The surface this nanobody covers is a patch of beta strands and neighboring loops on a protein annotated as ketopantoate hydroxymethyltransferase, from Paenibacillaceae. It is largely polar, with charges of both signs among a few hydrophobic side chains. The structures and binding effects we will discuss are all inferred by computation, and none has been observed experimentally.

Here is the target: MIESTLLKELATHVNTRIAKVVLNKTYVITEFTVKQVSKSVVNLEYMIPLGSVDSVSLIELRAADGTVLTSNDVYIPLTSDTIIKQPITVKEVA

And here is the starting nanobody: DVQLVESGGGLVQPGGSLRLSCAASESIAGVRSMAWYRQGPGEQRELVAVIFRNGGTDYADSVKGRFTISRDNAKNMVYLLMSNLRPEDTAVYYCNRDENAPWGQGTQVTVSS

Backbone model:
Amino acid sequence: MIESTLLKELATHVNTRIAKVVLNKTYVITEFTVKQVSKSVVNLEYMIPLGSVDSVSLIELRAADGTVLTSNDVYIPLTSDTIIKQPITVKEVA
Amino acid sequence: DVQLVESGGGLVQPGGSLRLSCAASESIAGVRSMAWYRQGPGEQRELVAVIFRNGGTDYADSVKGRFTISRDNAKNMVYLLMSNLRPEDTAVYYCNRDENAPWGQGTQVTVSS
Repeated sequence: MIESTLLKELATHVNTRIAKVVLNKTYVITEFTVKQVSKSVVNLEYMIPLGSVDSVSLIELRAADGTVLTSNDVYIPLTSDTIIKQPITVKEVA
Repeated sequence: DVQLVESGGGLVQPGGSLRLSCAASESIAGVRSMAWYRQGPGEQRELVAVIFRNGGTDYADSVKGRFTISRDNAKNMVYLLMSNLRPEDTAVYYCNRDENAPWGQGTQVTVSS
């Protein structure tokens, strides 16, 4: 069993690697309103401005060098500034 | 790895049209996104158009309204319909799944000025 201390260290590393959000491979968000680790969870919040894209079909979290760290298929038509809350849990699987 | 072969490029006059094709060696139905990129002389490769698994599309501002990306999963094909072409669209065009996947040879588009 992986101890909770190591799971938190891994989550901290993930949080450190995440530098930006990229929507539809075209629009970049570099500012997070929340970016912190609690236990083994990386808690991210960021705002998608109205006018950035017409609708969001893909959300990527990327490292500073552009390396894609996570990818999520979505469908979010943008009618207003939209807050995204994105927890990432680091866990051992059986 | 999936092999991607670009075709359909050529010499065209300003205001003209071309349709580029990208043939994949394996199924693209499950691929998260497919995209067209271009690289002009002495320039870095840039994203032109992208199509997602949900059918959504997005475009670089410079081509929005003039280019249309589409895909046919049954034929493992991705297309780029280019309309109202301009001299600045001159480039080698590539299709790919993402920037880190191997690149094909591309297809040359030349718009005479």

Numbering runs sequentially along each chain, without an antibody scheme. At the outset, the binder's CDR1 lays R32 across target L58, S71 and D73. From CDR2, F52, R53, N54 and D58 meet the target around N24, S57 and D73, while framework L47 rests against target K25. Each mutant is made from the current lead and compared with it, beginning with this design.

We begin with R32H/R53N/D58Y, which is computed to be strongly unfavorable. In the lead, both arginines form salt bridges with target D73, and binder D58 hydrogen-bonds to target N24. The mutant has no reliable docked structure. Lost charge pairing and added bulk are both plausible causes, but we cannot separate the three mutations.

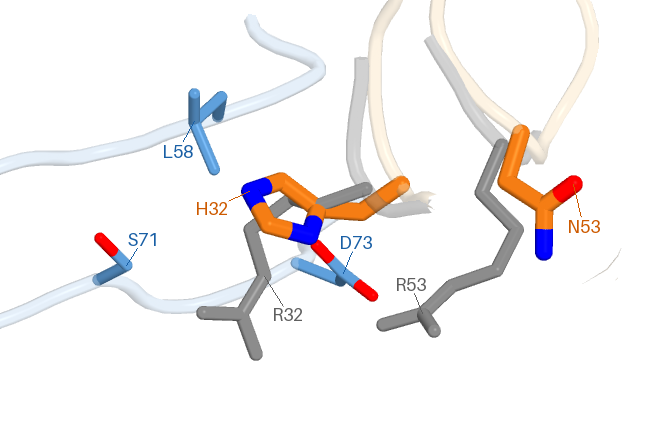
R32H and R53N are laid onto the lead's pose near target L58, S71 and D73, with old side chains gray, new ones orange and target residues blue. Dashes in these pictures mark polar contacts in a single prediction; the text goes by what most predictions agree on, which may be fewer bonds.

F52V, in CDR2, is also computed to be very unfavorable. The phenylalanine ring rests on target N24, S57 and L58, and with valine the binder cannot be placed with confidence. Valine is still hydrophobic, but probably too short to cover that surface.

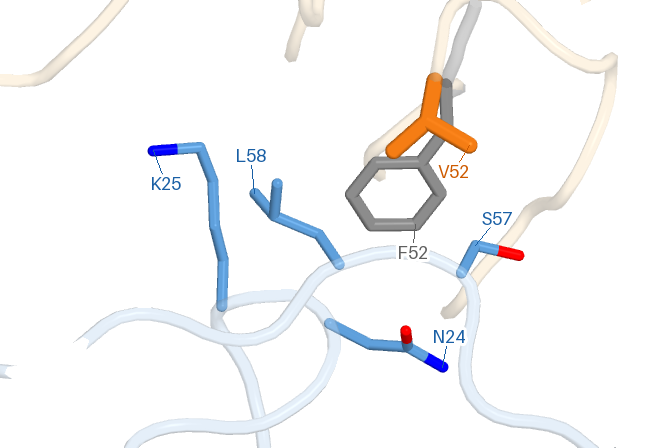
F52V is overlaid on the lead's pose beside target N24, K25, S57 and L58.

For N54D, the computed effect is heavily unfavorable. This CDR2 asparagine hydrogen-bonds to target S57 and the backbone of V74, and the mutant's placement is uncertain. Aspartate has nearly the same shape, so the likely trouble is chemical: it cannot donate a hydrogen bond, and it brings negative charge toward target D73.

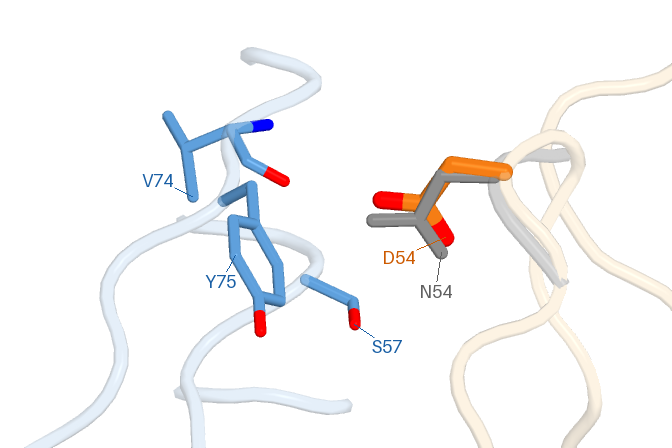
N54D is superimposed on the lead's pose with target S57, V74 and Y75.

Over in CDR1, S33L is computed to be favorable. Serine only grazes target K25, whereas leucine packs against it. Lysine carries a long hydrocarbon stem beneath its charge, and a larger nonpolar neighbor can plausibly make use of that. This mutant becomes the current lead.

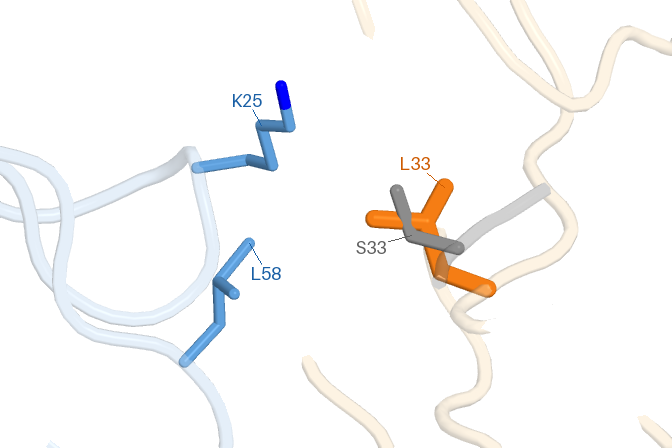
S33L is shown with target K25 and L58.

The combination F52H/N54T/E99Q is computed to be sharply unfavorable. It alters the ring lying on target N24, S57 and L58, the asparagine bonded to S57 and V74, and a CDR3 glutamate that only brushes target R62. No dependable complex emerges. The CDR2 mutations disturb more contacts, which makes them the likelier causes, though neither is isolated.

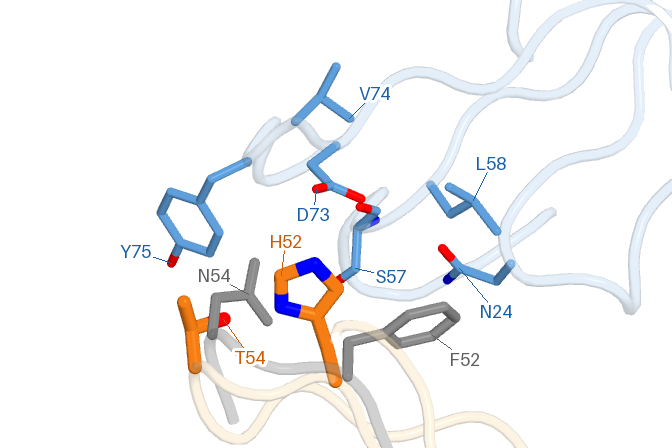
F52H and N54T are laid onto the lead's pose among target N24, S57, L58, D73, V74 and Y75.

With L33Y/G56R/A101G, the computed result is favorable. Tyrosine keeps the packing on target K25, adds a hydrogen bond to it, and reaches target L58. In CDR2, glycine 56 hardly met target S57, but arginine lies against target Y75 and hydrogen-bonds to it. Position 101, in CDR3, makes no lasting contact before or after.

Elsewhere, binder E99 gains a salt bridge to target R62 while approaching the like charge of E60, and binder N54 loses its bond to the V74 backbone. The new contacts at 33 and 56 could explain the gain, but the credit belongs to the set. All three mutations carry forward.

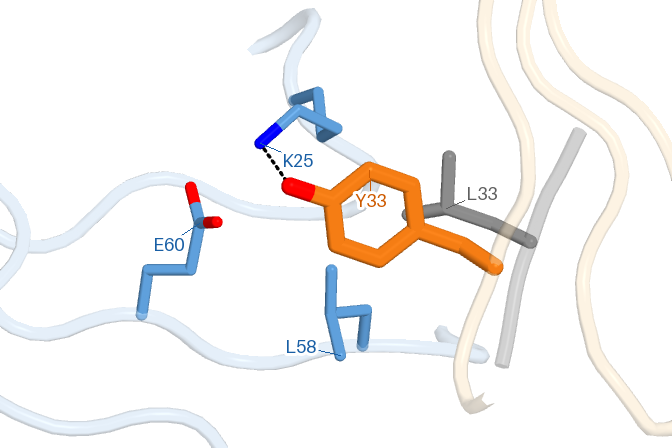
L33Y is shown with target K25, L58 and E60.

Next comes D58L, computed to be strongly unfavorable. Aspartate hydrogen-bonds to target N24 and packs against N24 and T26, while leucine keeps only the N24 packing. Binder N54 also loses its bond to target S57, and binder R56 its packing on Y75. New contacts form with target N72 and V68, and E99 eases away from target E60, but these evidently do not compensate. The aspartate's hydrogen bond may help hold CDR2 in position.

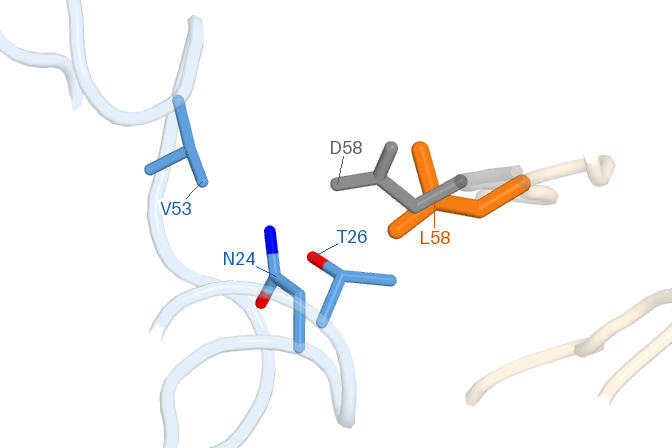
D58L is shown beside target N24, T26 and V53.

R32Y/D58T is computed to be unfavorable by a wide margin. It removes the salt bridge from binder R32 to target D73 and replaces the aspartate bonded to target N24, leaving no trustworthy binding mode. Given the leucine result, position 58 could account for this, so we learn little about tyrosine at 32.

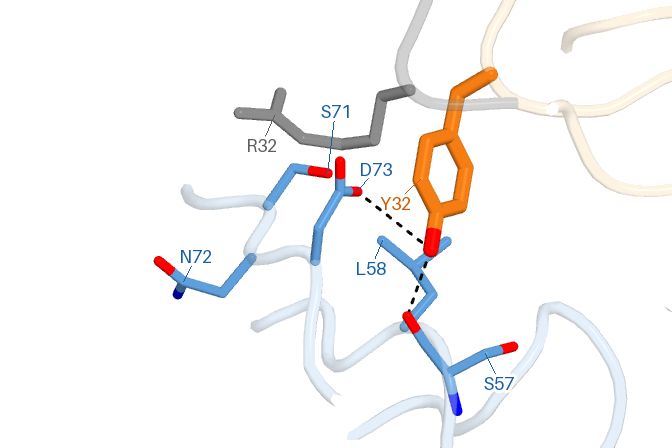
R32Y is shown among target S57, L58, S71, N72 and D73.

The computed effect of F52S is deeply unfavorable. Serine offers almost nothing to replace the ring's packing on target N24, S57 and L58, and the docking becomes uncertain. As with valine, lost surface coverage is the natural reading.

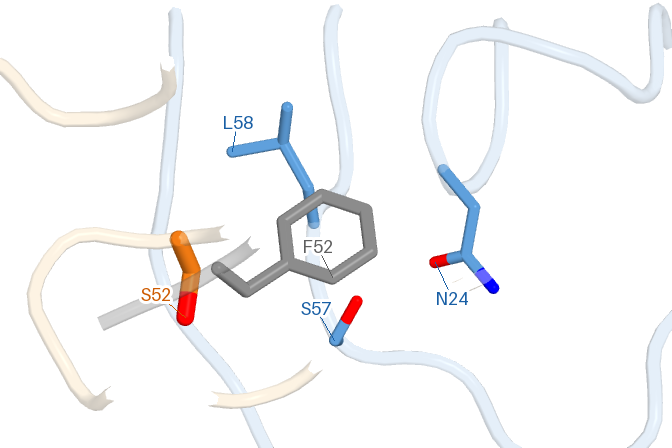
F52S is shown with target N24, S57 and L58.

In CDR3, E99D is computed to be highly unfavorable. In the current lead, the glutamate packs against target K25 and forms salt bridges with K25 and R62, despite nearby E60. Aspartate holds no consistent contact with the target. The charge is the same, so being one methylene shorter apparently puts those partners out of reach.

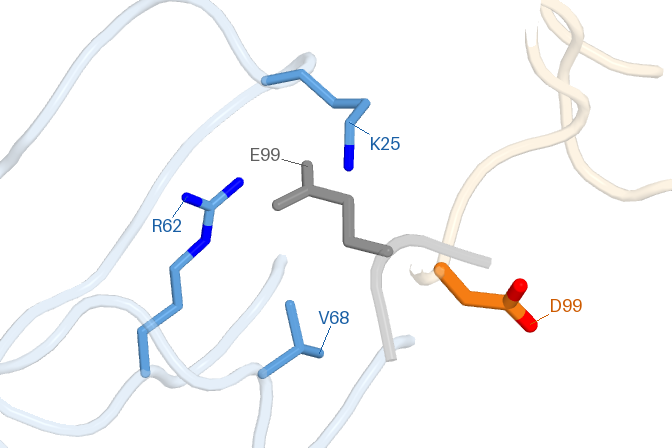
E99D is shown near target K25, R62 and V68.

R32D/V50I is computed to be very unfavorable as well. Binder R32 had packed on target L58, S71 and D73, while V50, in CDR2, only skimmed target N24 and K25. The mutant finds no convincing pose. Putting an acid beside target D73 suggests repulsion, although crowding by the isoleucine cannot be excluded.

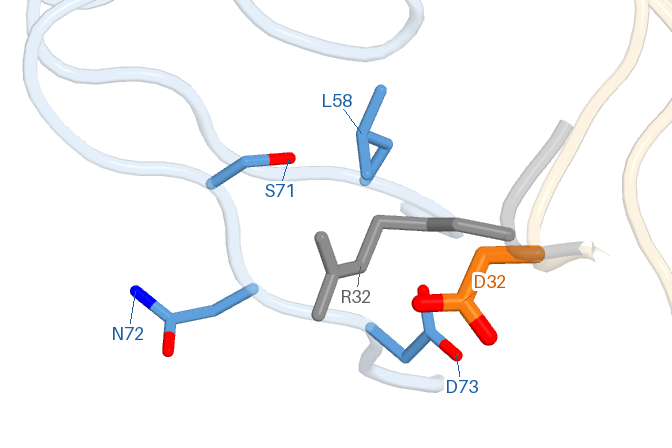
R32D is overlaid on the lead's pose near target L58, S71, N72 and D73.

For F52I/N100F, the computed outcome is again strongly unfavorable. The ring over target N24, S57 and L58 goes, along with the CDR3 asparagine that hydrogen-bonds to the backbone of target V68, and the complex is poorly defined. This fits the other replacements of F52, leaving the effect of N100F unknown.

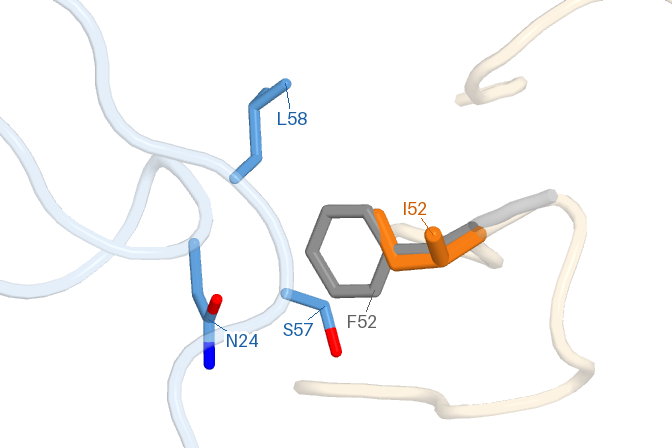
F52I is superimposed on the lead's pose with target N24, S57 and L58.

Back in CDR1, V31I/R32I is computed to be favorable. Neither residue at 31 keeps a contact with the target. Isoleucine at 32 packs on target L58, S71 and D73 just as arginine did, but without the salt bridge. That bridge is therefore dispensable here, at least while binder R53 still pairs with D73. A compact hydrophobic side chain may suit L58 better, though the contacts alone do not explain the gain, and I31 could contribute by shaping the loop. Both mutations join the current lead.

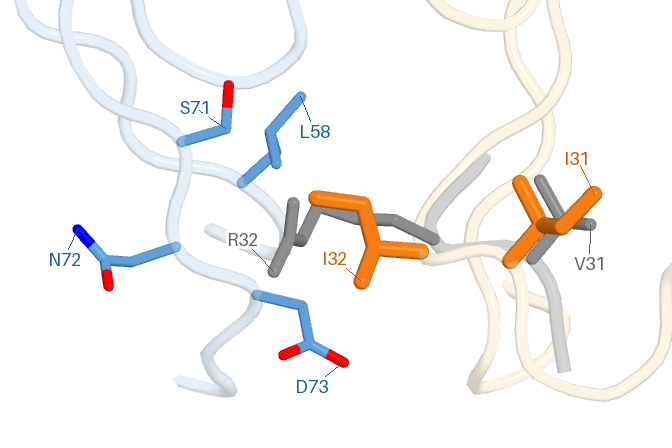
R32I and V31I are shown with target L58, S71, N72 and D73.

On its own, D58Y is computed to be severely unfavorable. The aspartate had fitted against target N24 and T26, hydrogen-bonding to N24, and with tyrosine no credible arrangement is found. Together with leucine, this suggests a site that suits a small hydrogen-bond acceptor.

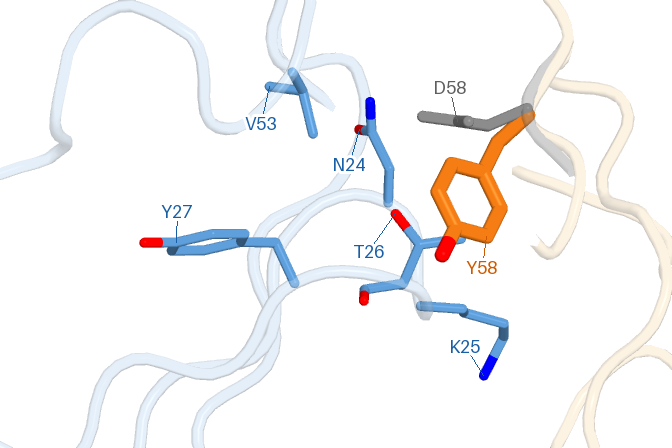
D58Y is laid onto the lead's pose near target N24, K25, T26, Y27 and V53.

Reversing a CDR2 charge with R53D is computed to be strongly unfavorable. The arginine supplies the remaining salt bridge to target D73, and the mutant cannot be docked reliably. An attraction presumably turns into a repulsion.

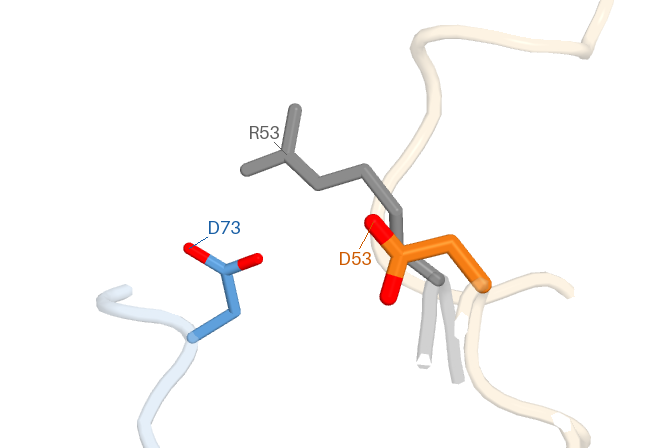
R53D is overlaid on the lead's pose with target D73.

The pair Y33N/F52L is computed to be heavily unfavorable. Binder Y33 had packed on target K25 and L58 and hydrogen-bonded to K25, while binder F52 covered N24, S57 and L58. Without these rings the binder's position is unresolved. Both border L58, so that patch probably loses much of its cover, but we cannot apportion the damage.

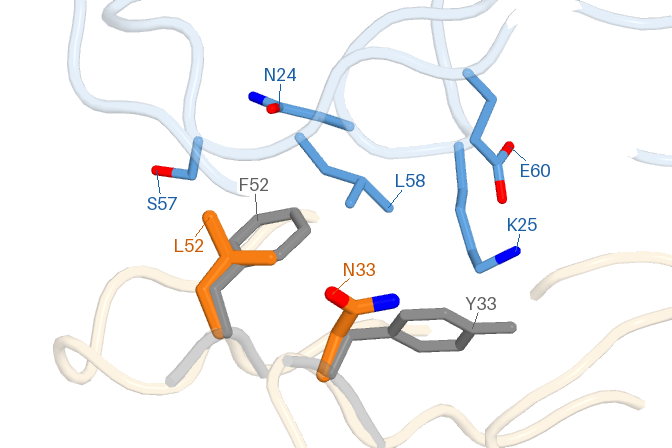
F52L and Y33N are superimposed on the lead's pose among target N24, K25, S57, L58 and E60.

Y33D gives a computed effect that is very unfavorable. You might expect aspartate to pair with target K25, yet no well-defined complex replaces the tyrosine's packing and hydrogen bond. A short acid probably cannot cover the lysine stem or target L58, and may be repelled by target E60.

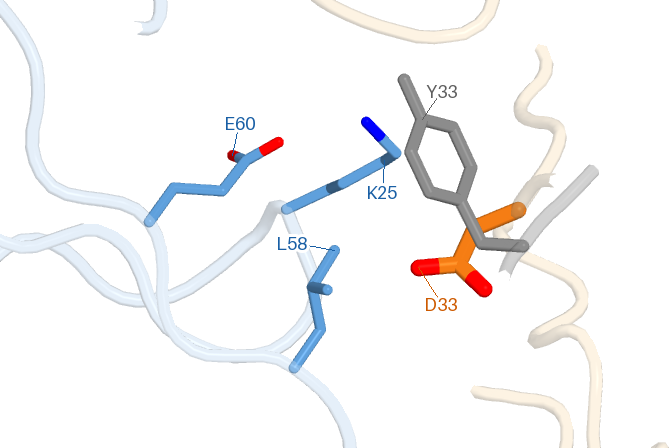
Y33D is shown with target K25, L58 and E60.

R56F is computed to be unfavorable, though less drastically. Phenylalanine still packs against target Y75 but cannot make the arginine's hydrogen bond. The bond from framework Y37 of the binder to target K25 disappears too. Packing alone seems to preserve the pose, with the polar contacts adding something more.

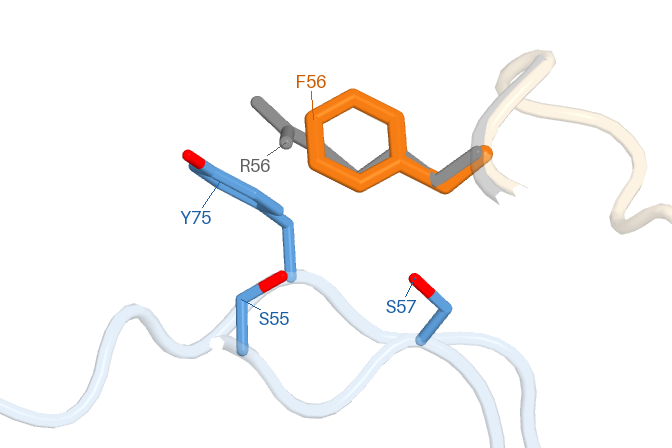
R56F is shown beside target S55, S57 and Y75.

Y33Q is computed to be strongly unfavorable. Glutamine could in principle hydrogen-bond to target K25 as tyrosine does, but the mutant settles into no dependable pose. Since leucine improved on serine here, the likely missing ingredient is nonpolar bulk against target K25 and L58.

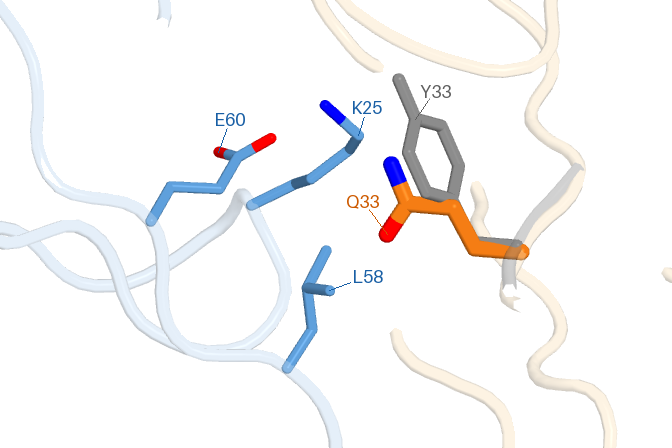
Y33Q is laid onto the lead's pose near target K25, L58 and E60.

The best design overall is thus the lead that emerged from V31I/R32I, carrying V31I/R32I/S33Y/G56R/A101G relative to the start. It is computed to be far more favorable than the starting nanobody, and its interface is predicted with confidence.

Here is its sequence: DVQLVESGGGLVQPGGSLRLSCAASESIAGIIYMAWYRQGPGEQRELVAVIFRNGRTDYADSVKGRFTISRDNAKNMVYLLMSNLRPEDTAVYYCNRDENGPWGQGTQVTVSS

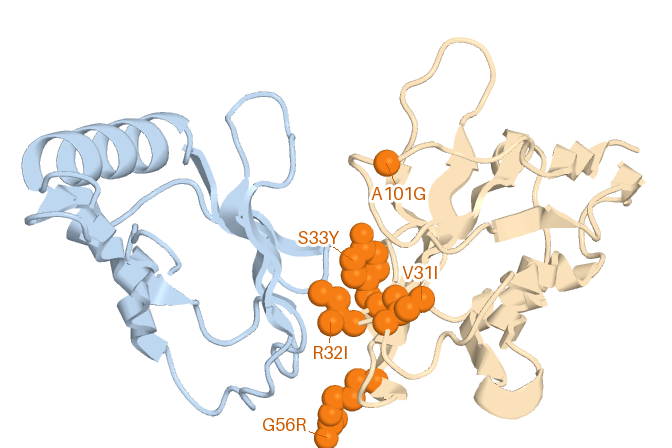
The final complex is shown with the target pale blue, the binder pale orange and the side chains that differ from the start as orange spheres.

So what does this target want? The predictions favor hydrophobic cover around its L58 and the stem of K25. On the binder, that means phenylalanine at 52, a large residue such as tyrosine at 33, and packing at 32, where isoleucine serves without a charge. Framework L47 and Y37 also engage K25, although neither was varied.

Around that center, the predictions favor polar side chains of the right length and charge. Binder R53 pairs with target D73, and binder E99 reaches target K25 and R62. Binder D58 hydrogen-bonds to target N24, N54 to target S57, and R56 to target Y75, which it also packs against. Binder N100 bonds to the target's V68 backbone, though its contribution was never isolated.

They argue against shrinking binder F52, trading Y33 for a smaller polar residue, putting bulky side chains at 58, shortening E99, or removing the hydrogen bond at 56. They also disfavor acids on the binder near target D73, most clearly at 53 and 54. Even a substitution that looks conservative can carry a large predicted cost when it changes reach or removes a hydrogen-bond donor.